The target is the bacterial flagellar protein FlbD.

Target sequence: MIKVKRLNGKEFVVNSDLILYVEETPDTVITLTTGQKIVVAETVDEIIDKVVDFKSKPIMYIRKMEGKEV

Starting nanobody: QVQLVESGGGLVQAGGSLRLSCAASRYSYSRLGMAWFRRAPGKEREFVAAINLNDGSTYYADSVKGRFTISRDHAKNTVSLQMNSLRPEDTAVYYCAIFVIIKTGKYMEIRLYWGQGTRVTVSA

Backbone model:
């Protein structure tokens, strides 16, 4: 879980294990593995720092990359 | 581009031990975690163990808990799997995987890379 801010400065929490990619266009948009897109005030570099510091659990990404059980 | 090299596979009798190692290439990237998977003949790939490379937290499949230990090696860019009390059902090709952050300008993504595998055979 990482704390991020909306453009109006209000804080909310994003499950960093669900982050697929992040891009500034020009606002920072987090795209989740669910397809949901979230606009945040942080830069890409700030999101990278938060993800590294929060110690994401790799098992969720492993199961997502494998898809559903057969 | 990340390249992974597994080593330490081989033939061992039931009850024996093996230690697998996985080394990642020296490309610039931020590492999030490494994991071991295995594929037995005629079966789907299954999760074995994982380690968070930032805090050292470990995760294991129920079938290997208490027998296998994943750890970071001295070099920090290598991860090992100590396999004890091996059983014939542990026979598989074992694959190393790594999660990394890839950054290009104002874009970042989390990617998973796979090794080519190392064969482990446990005889009765």
């Amino acid at each position: 879980m990482i704390k991020v801010k909306r453009l109006n400065g209000k804080e909310f929490v994003v499950n960093s294990d669900l982050i697929l990619y992040v891009e500034e266009t020009p606002d920072t948009v987090i795209t989740l593995t669910t397809g949901q897109k979230i606009v945040v005030a942080e830069t890409v570099d700030e999101i990278i720092d938060k993800v590294v510091d929060f110690k994401s659990k790799p098992i969720m990404y492993i199961r997502k990359m494998e898809g559903k059980e057969v | 581009q990340v390249q992974l090299v597994e080593s330490g596979g081989g033939l061992v009798q039931a009850g024996g031990s093996l230690r697998l190692s996985c080394a990642a290439s020296r490309y610039s990237y931020s590492r999030l975690g490494m994991a071991w998977f295995r594929r037995a003949p005629g079966k789907e790939r299954e999760f074995v163990a994982a380690i968070n490379l930032n805090d050292g937290s470990t995760y294991y499949a129920d079938s290997v808990k208490g027998r296998f230990t994943i750890s970071r090696d001295h070099a920090k860019n290598t991860v090992s799997l100590q396999m004890n009390s091996l059983r014939p059902e542990d026979t598989a090709v074992y694959y190393c995987a790594i999660f990394v952050i890839i950054k290009t300008g104002k874009y970042m993504e989390i990617r998973l890379y796979w090794g080519q595998g190392t064969r482990v055979t446990v005889s009765a």

Every structure here is predicted, and every verdict on binding comes from scoring the modelled interface rather than from measurement.

## Step 1: Asn54Gln + Ile101Thr

With each chain numbered sequentially, binder Asn54 lies in CDR2 and Ile101 in CDR3. Neither has assignable contacts, because the starting design, the current lead, has no reliable docking position. The variant is a poorer predicted binder. It also docks uncertainly, and the two effects cannot be separated.

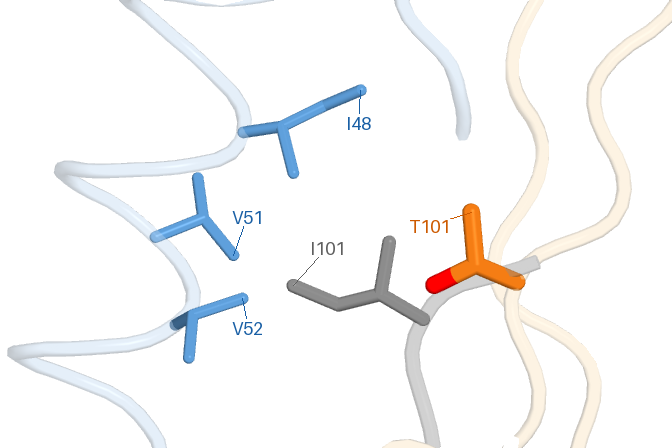
Ile101Thr near target Ile48, Val51 and Val52, with the old side chain gray, the new one orange and the target blue. Throughout, dashed lines are the polar contacts of just the one model drawn; a bond that most other predictions lack is treated as absent in the text.

## Step 2: Lys106Tyr

An aromatic ring replaces a positive CDR3 side chain whose partners are undefined. This is expected to reduce affinity. No dependable pose emerges to explain why, and lysine stays.

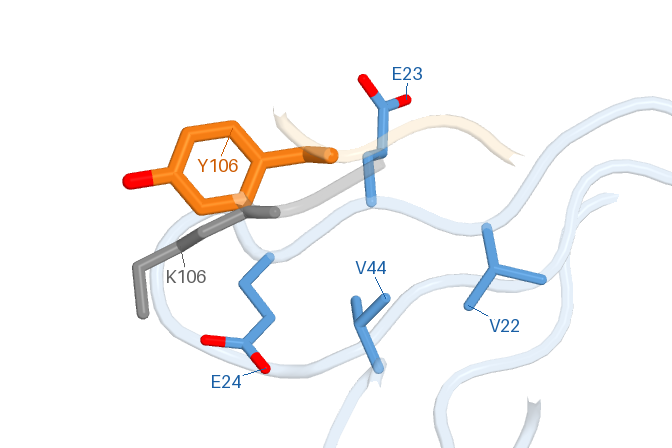
Lys106Tyr beside target Val22, Glu23 and Glu24.

## Step 3: Tyr59Arg

Tyr59 in CDR2, also without established contacts, becomes a flexible cation. The score is essentially unchanged. Docking remains unresolved, and tyrosine is kept.

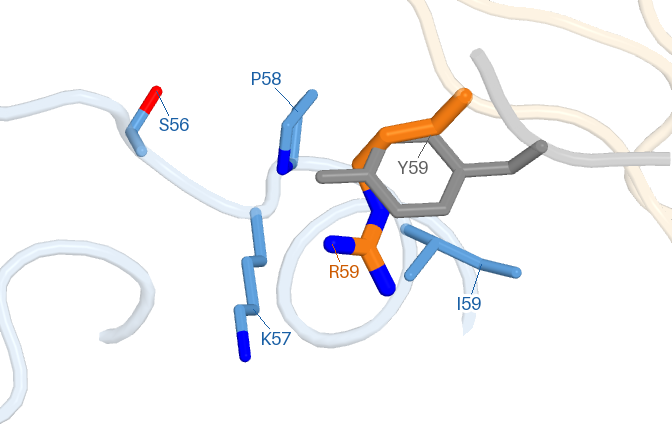
Tyr59Arg with target Ser56 through Ile59.

## Step 4: Asp55Ser + Ile110Leu

CDR2 loses a negative charge and a CDR3 side chain changes its branching, both at positions with unknown partners. The pair is inferior by the score. Without a credible complex, neither replacement can be singled out, and both are dropped.

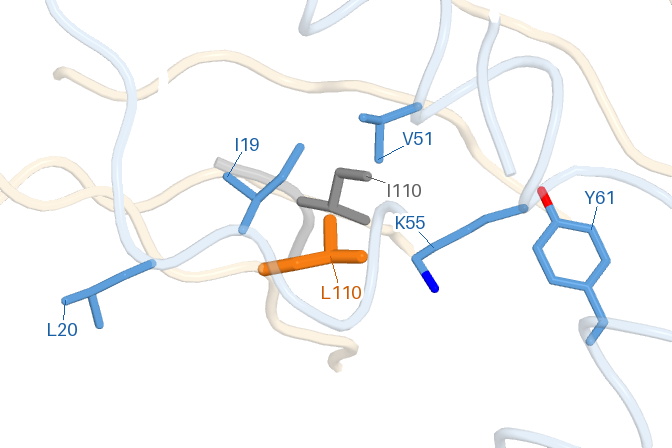
Ile110Leu with target Ile19, Leu20 and Val51.

## Step 5: Ala50Leu

Leucine adds hydrophobic bulk at CDR2 Ala50, whose contacts are undetermined. Predicted binding is about the same. The binder's placement is still uncertain, and alanine remains.

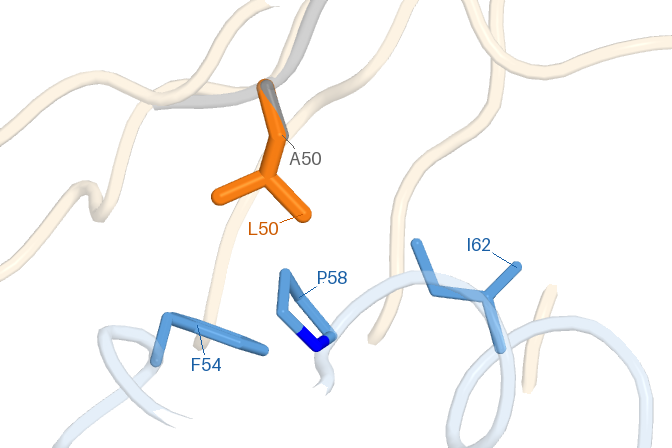
Ala50Leu near target Phe54, Pro58 and Ile62, with the old binder laid onto the new pose.

## Step 6: Leu32Glu

Leu32 in CDR1, with no defined partner, gives way to a carboxylate. The variant is expected to be a weaker binder and is discarded. Lost hydrophobic surface may matter, but no trustworthy pose supports that inference.

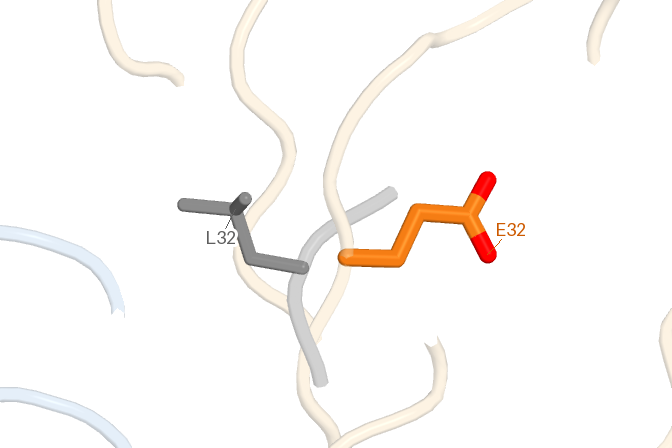
Leu32Glu, with the old binder laid onto the new pose and no target residue close enough to draw.

## Step 7: Phe99Arg

Phe99 in CDR3, likewise unplaced against the target, becomes arginine. The result is a far better predicted binder and becomes the current lead. A well-defined complex appears, in which Arg99 rests against target Ile59 and hydrogen-bonds to the backbone of target Val70. Arginine probably suits this site because its aliphatic stem can pack while its tip donates hydrogen bonds, which phenylalanine cannot do.

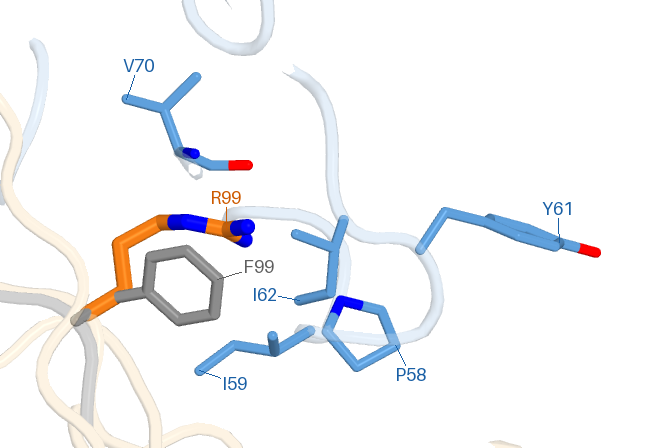
Phe99Arg among target Ile59, Ile62 and Val70.

## Step 8: Met34Arg

Met34 in CDR1 only grazes target Ile59. Arginine here is predicted to destabilize the complex severely, and is rejected. The defined pose disappears. This position usually points into a nanobody's core, so a buried charge may disturb the support for the loops.

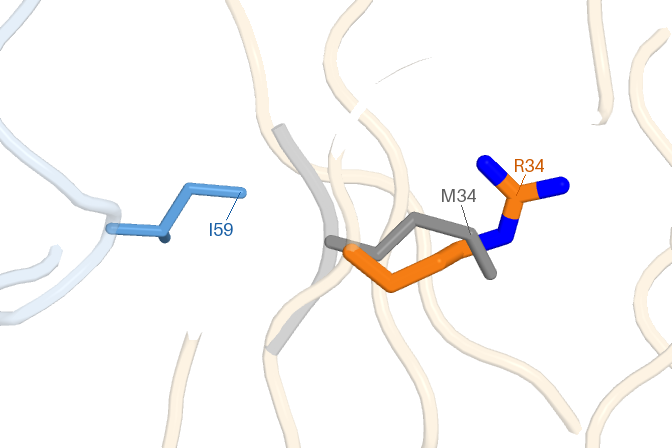
Met34Arg near target Ile59, with the variant laid onto the earlier pose.

## Step 9: Asn52Ser

Serine shortens CDR2 Asn52, which hydrogen-bonds to the backbone of target Ser56. Expected affinity hardly changes, and asparagine stays. Ser52 merely brushes that serine, but binder Asn54 gains a hydrogen bond to the backbone of target Phe54, perhaps compensating.

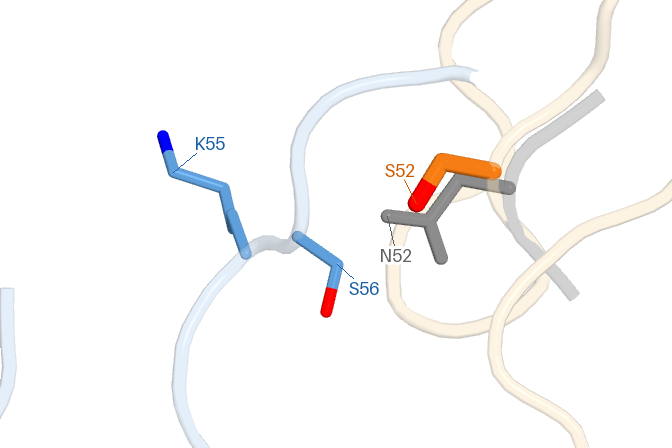
Asn52Ser beside target Lys55 and Ser56.

## Step 10: Ile101Leu

Ile101 in CDR3 lies against Ile48 and Val51 of a target helix. Its isomer leucine makes a poorer predicted binder and is not adopted. Leu101 touches the same residues, while binder Phe37 and Ala50 gain packing on target Met60 and Pro58, respectively. The contacts do not explain the loss, although isoleucine's β-branching may help shape the loop.

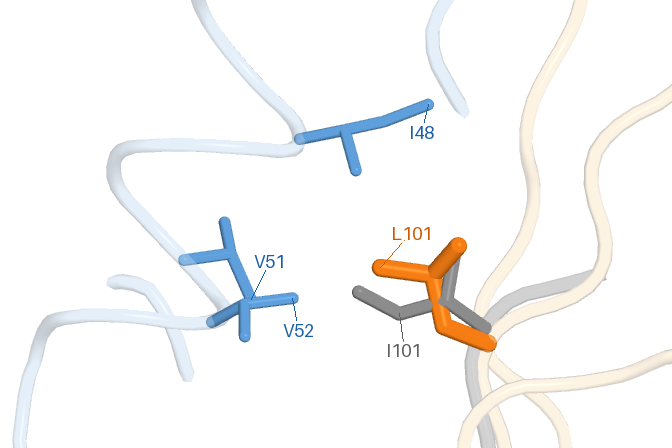
Ile101Leu with target Ile48, Val51 and Val52.

## Step 11: Tyr107Glu

Tyr107 in CDR3 covers Tyr21 and Glu23 on a target strand. Glutamate is expected to reduce affinity, so tyrosine is retained. Glu107 loses the contact with target Tyr21 and brings its charge close to target Glu23. Lost aromatic packing and repulsion probably both contribute, despite new packing of binder Ala50 on target Pro58.

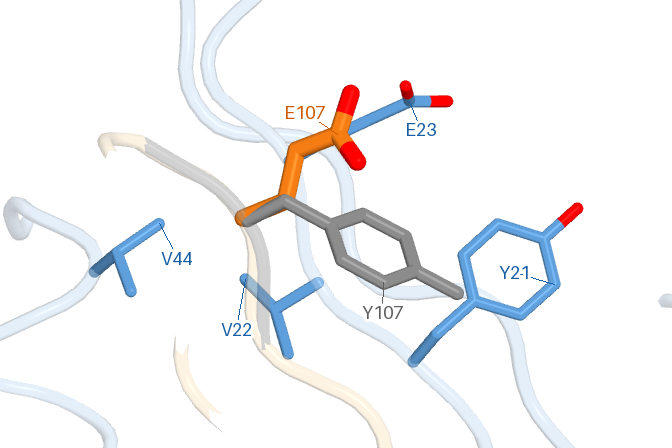
Tyr107Glu beside target Tyr21 and Glu23.

## Step 12: Leu112Asp

Leu112 in CDR3 contacts target Ile59, Ile62, Glu69 and Val70. Its replacement by aspartate is expected to enhance affinity greatly, and joins Arg99 in the current lead. Asp112 forms a backbone-to-backbone hydrogen bond with target Val70. In the binder framework, Phe37 gains packing on target Met60 and Tyr61, and Arg45 on target Ile62. Since the new bond does not use the carboxylate, the benefit may be indirect: a short polar side chain could let the target's C-terminal segment settle against the framework.

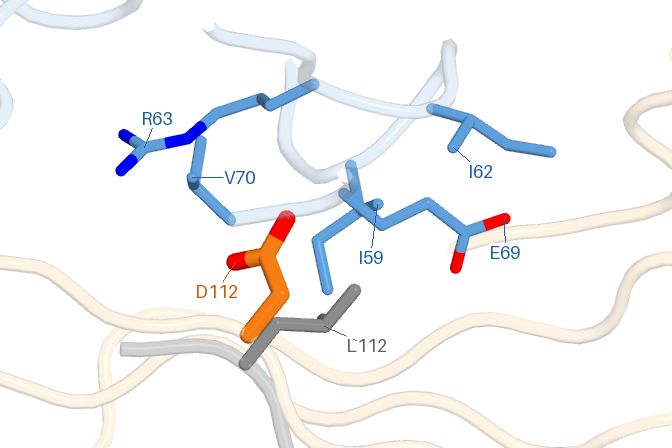
Leu112Asp among target Ile59, Ile62, Arg63, Glu69 and Val70.

## Step 13: Leu32Val + Asn52Phe

Leu32 in CDR1 leans on target Val51 and Val52, while Asn52 in CDR2 hydrogen-bonds to the backbone of target Ser56. The double replacement is far inferior by the score and is dropped. Val32 makes no consistent contact, and Phe52 trades the hydrogen bond for packing on target Lys55. The pose shifts: binder Asn54 meets target Val52, but binder Ala35 and Phe37 lose target Ile59, and Phe37 also loses target Ile62. Either shorter reach at position 32 or added bulk at 52 could be responsible.

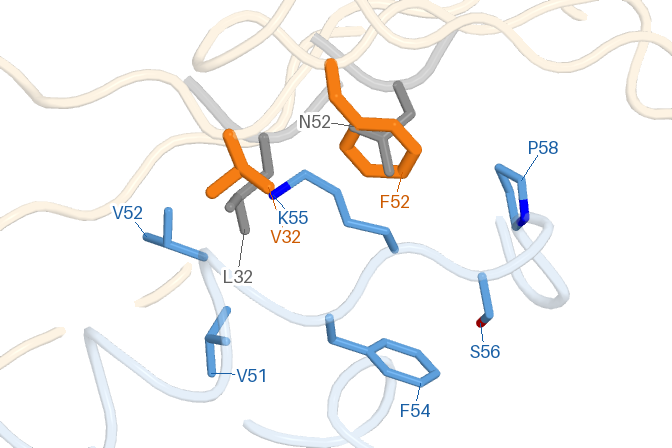
Leu32Val + Asn52Phe with target Val51, Val52, Lys55 and Ser56.

## Step 14: Asp112Met

Asp112, bonded through its backbone to target Val70, becomes a long nonpolar residue. A much weaker binder is expected, so aspartate stays. Met112 touches target Met65 in a shifted pose. Binder Arg99 gains contact with target Tyr61, but binder Ala35 and Phe37 lose target Ile59, and Phe37 loses target Met60. Both leucine and methionine thus fare far worse than aspartate, suggesting that hydrophobic bulk here competes with framework packing.

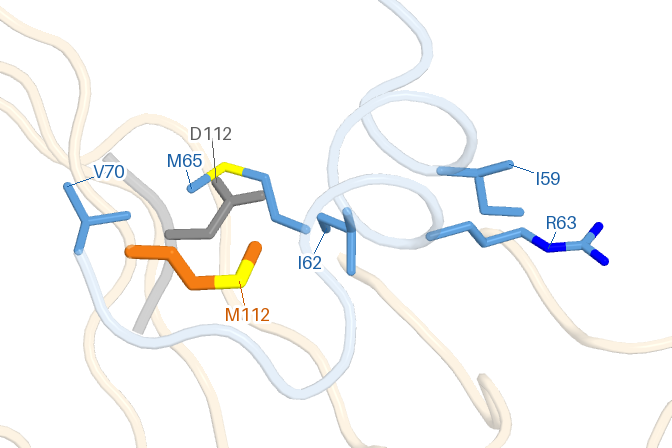
Asp112Met among target Ile62, Met65 and Val70.

## Step 15: Arg111Tyr

Arg111 in CDR3 makes only glancing contact with target Arg63 and Val70. Tyrosine gives a comparable predicted binder and is not carried forward. Tyr111 just reaches target Arg63, so this side chain appears peripheral.

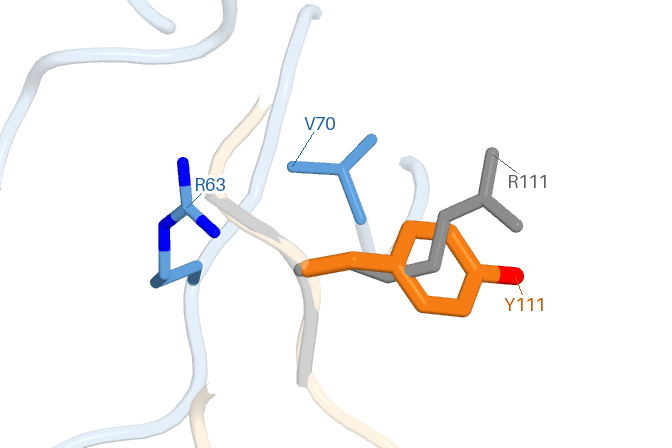
Arg111Tyr near target Arg63 and Val70.

## Step 16: Asn52Asp + Tyr107Arg

Charges replace Asn52, which bonds to the backbone of target Ser56, and Tyr107, which lies over target Tyr21 and Glu23. Together they are predicted to destabilize the complex greatly, and neither is kept. Local contacts do not explain this: both residues keep their partners, and Arg107 adds a salt bridge to target Glu23.

The cost may lie in the binder framework. Phe47 and Trp114 gain packing on target Pro58 and Met65, respectively, but Phe37 loses target Ile59, and Arg45 loses both target Ile62 and its salt bridge to target Glu69.

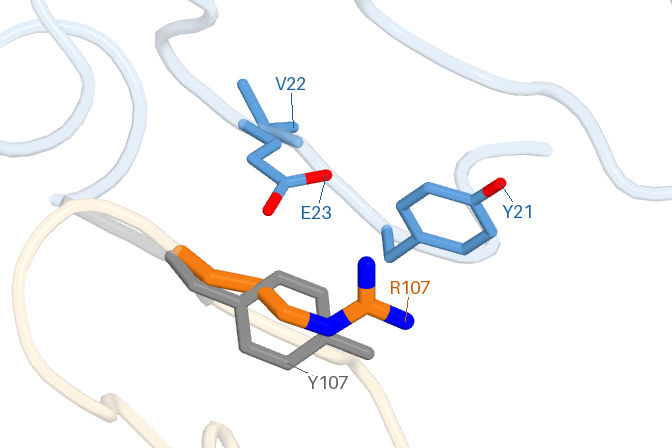
Tyr107Arg beside target Tyr21, Val22 and Glu23.

## Step 17: Ser30Ile + Met108Phe

Ser30 in CDR1 has no persistent contact. Met108 in CDR3 pairs its backbone with target Val22 and packs among target Val22, Val44 and Ile48. The variant is a better predicted binder and becomes the current lead. Phe108 preserves those interactions and also reaches target Ile47, while Ile30 lightly touches target Ile48 and Val52. The ring plausibly fills the hydrophobic space between strand and helix more fully, although neither replacement is tested alone.

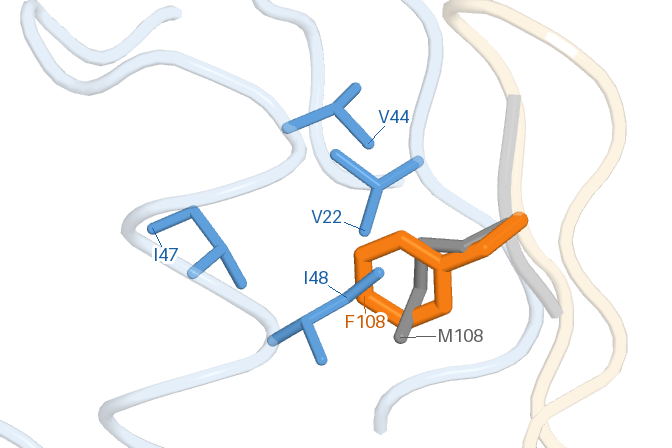
Met108Phe among target Val22, Val44, Ile47 and Ile48.

## Step 18: Lys106Asn + Tyr107Asp

In CDR3, Lys106 lies against target Glu24 and pairs with its backbone, while Tyr107 covers target Tyr21 and Glu23. Replacing both is expected to reduce affinity sharply. The binder can no longer be placed reliably. Removing a cation and a ring while adding an acid probably suits this acidic strand poorly, consistent with step 11.

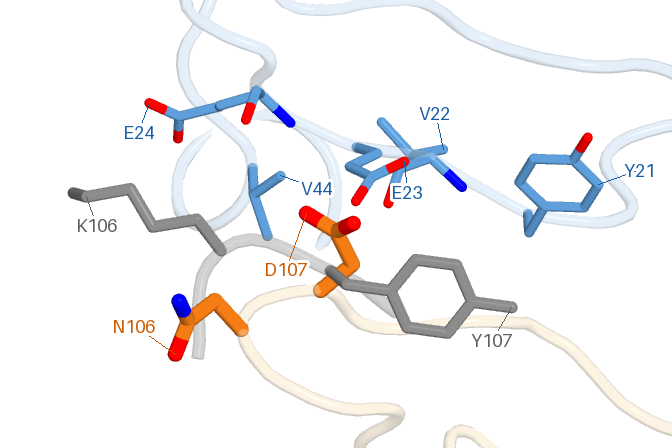
Lys106Asn + Tyr107Asp near target Tyr21 through Glu24, with the variant laid onto the earlier pose.

## What the target wants from a binder

The best design by prediction comes from step 17 and carries Ser30Ile + Phe99Arg + Met108Phe + Leu112Asp. It is far superior to the start by the score, with a confidently modelled interface.

Final sequence: QVQLVESGGGLVQAGGSLRLSCAASRYSYIRLGMAWFRRAPGKEREFVAAINLNDGSTYYADSVKGRFTISRDHAKNTVSLQMNSLRPEDTAVYYCAIRVIIKTGKYFEIRDYWGQGTRVTVSA

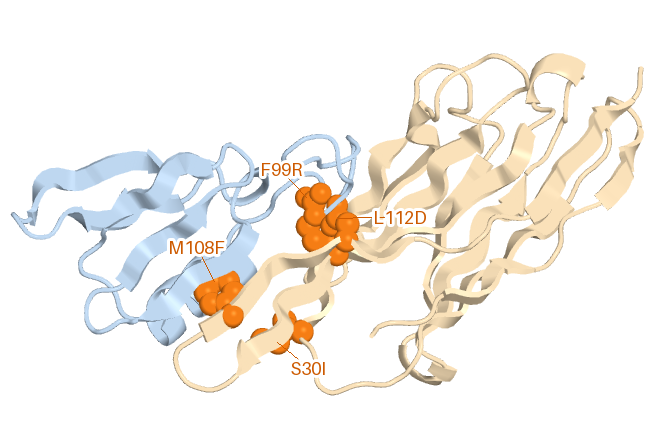
The final complex, with the target pale blue, the binder pale orange and side chains that differ from the start as orange spheres.

The predictions favor a CDR3 that runs along the target's strand, with binder residues 106, 108 and 110 pairing with the backbones of target Glu24, Val22 and Leu20. Lysine at binder position 106 and tyrosine at 107 suit this acidic edge. Against the neighboring helix, the favored binder presents hydrophobic Leu32, Ile101 and Phe108, while Lys103 forms a salt bridge with target Asp45.

The largest predicted gains involve the target's C-terminal segment, where the binder benefits from arginine at 99 and a short, polar aspartate at 112. In the final model, Arg99 also forms a salt bridge with target Asp17, despite lying near target Arg63. Framework Phe37, Arg45, Phe47 and Trp114 cradle target Ile59 through Ile62, and binder Asn52 holds the backbone of target Ser56.

The predictions disfavor arginine at binder position 34, long hydrophobic side chains at 112, acids at 32 or 107, and even leucine at 101. They also caution against combinations that gain a local contact while giving up framework packing.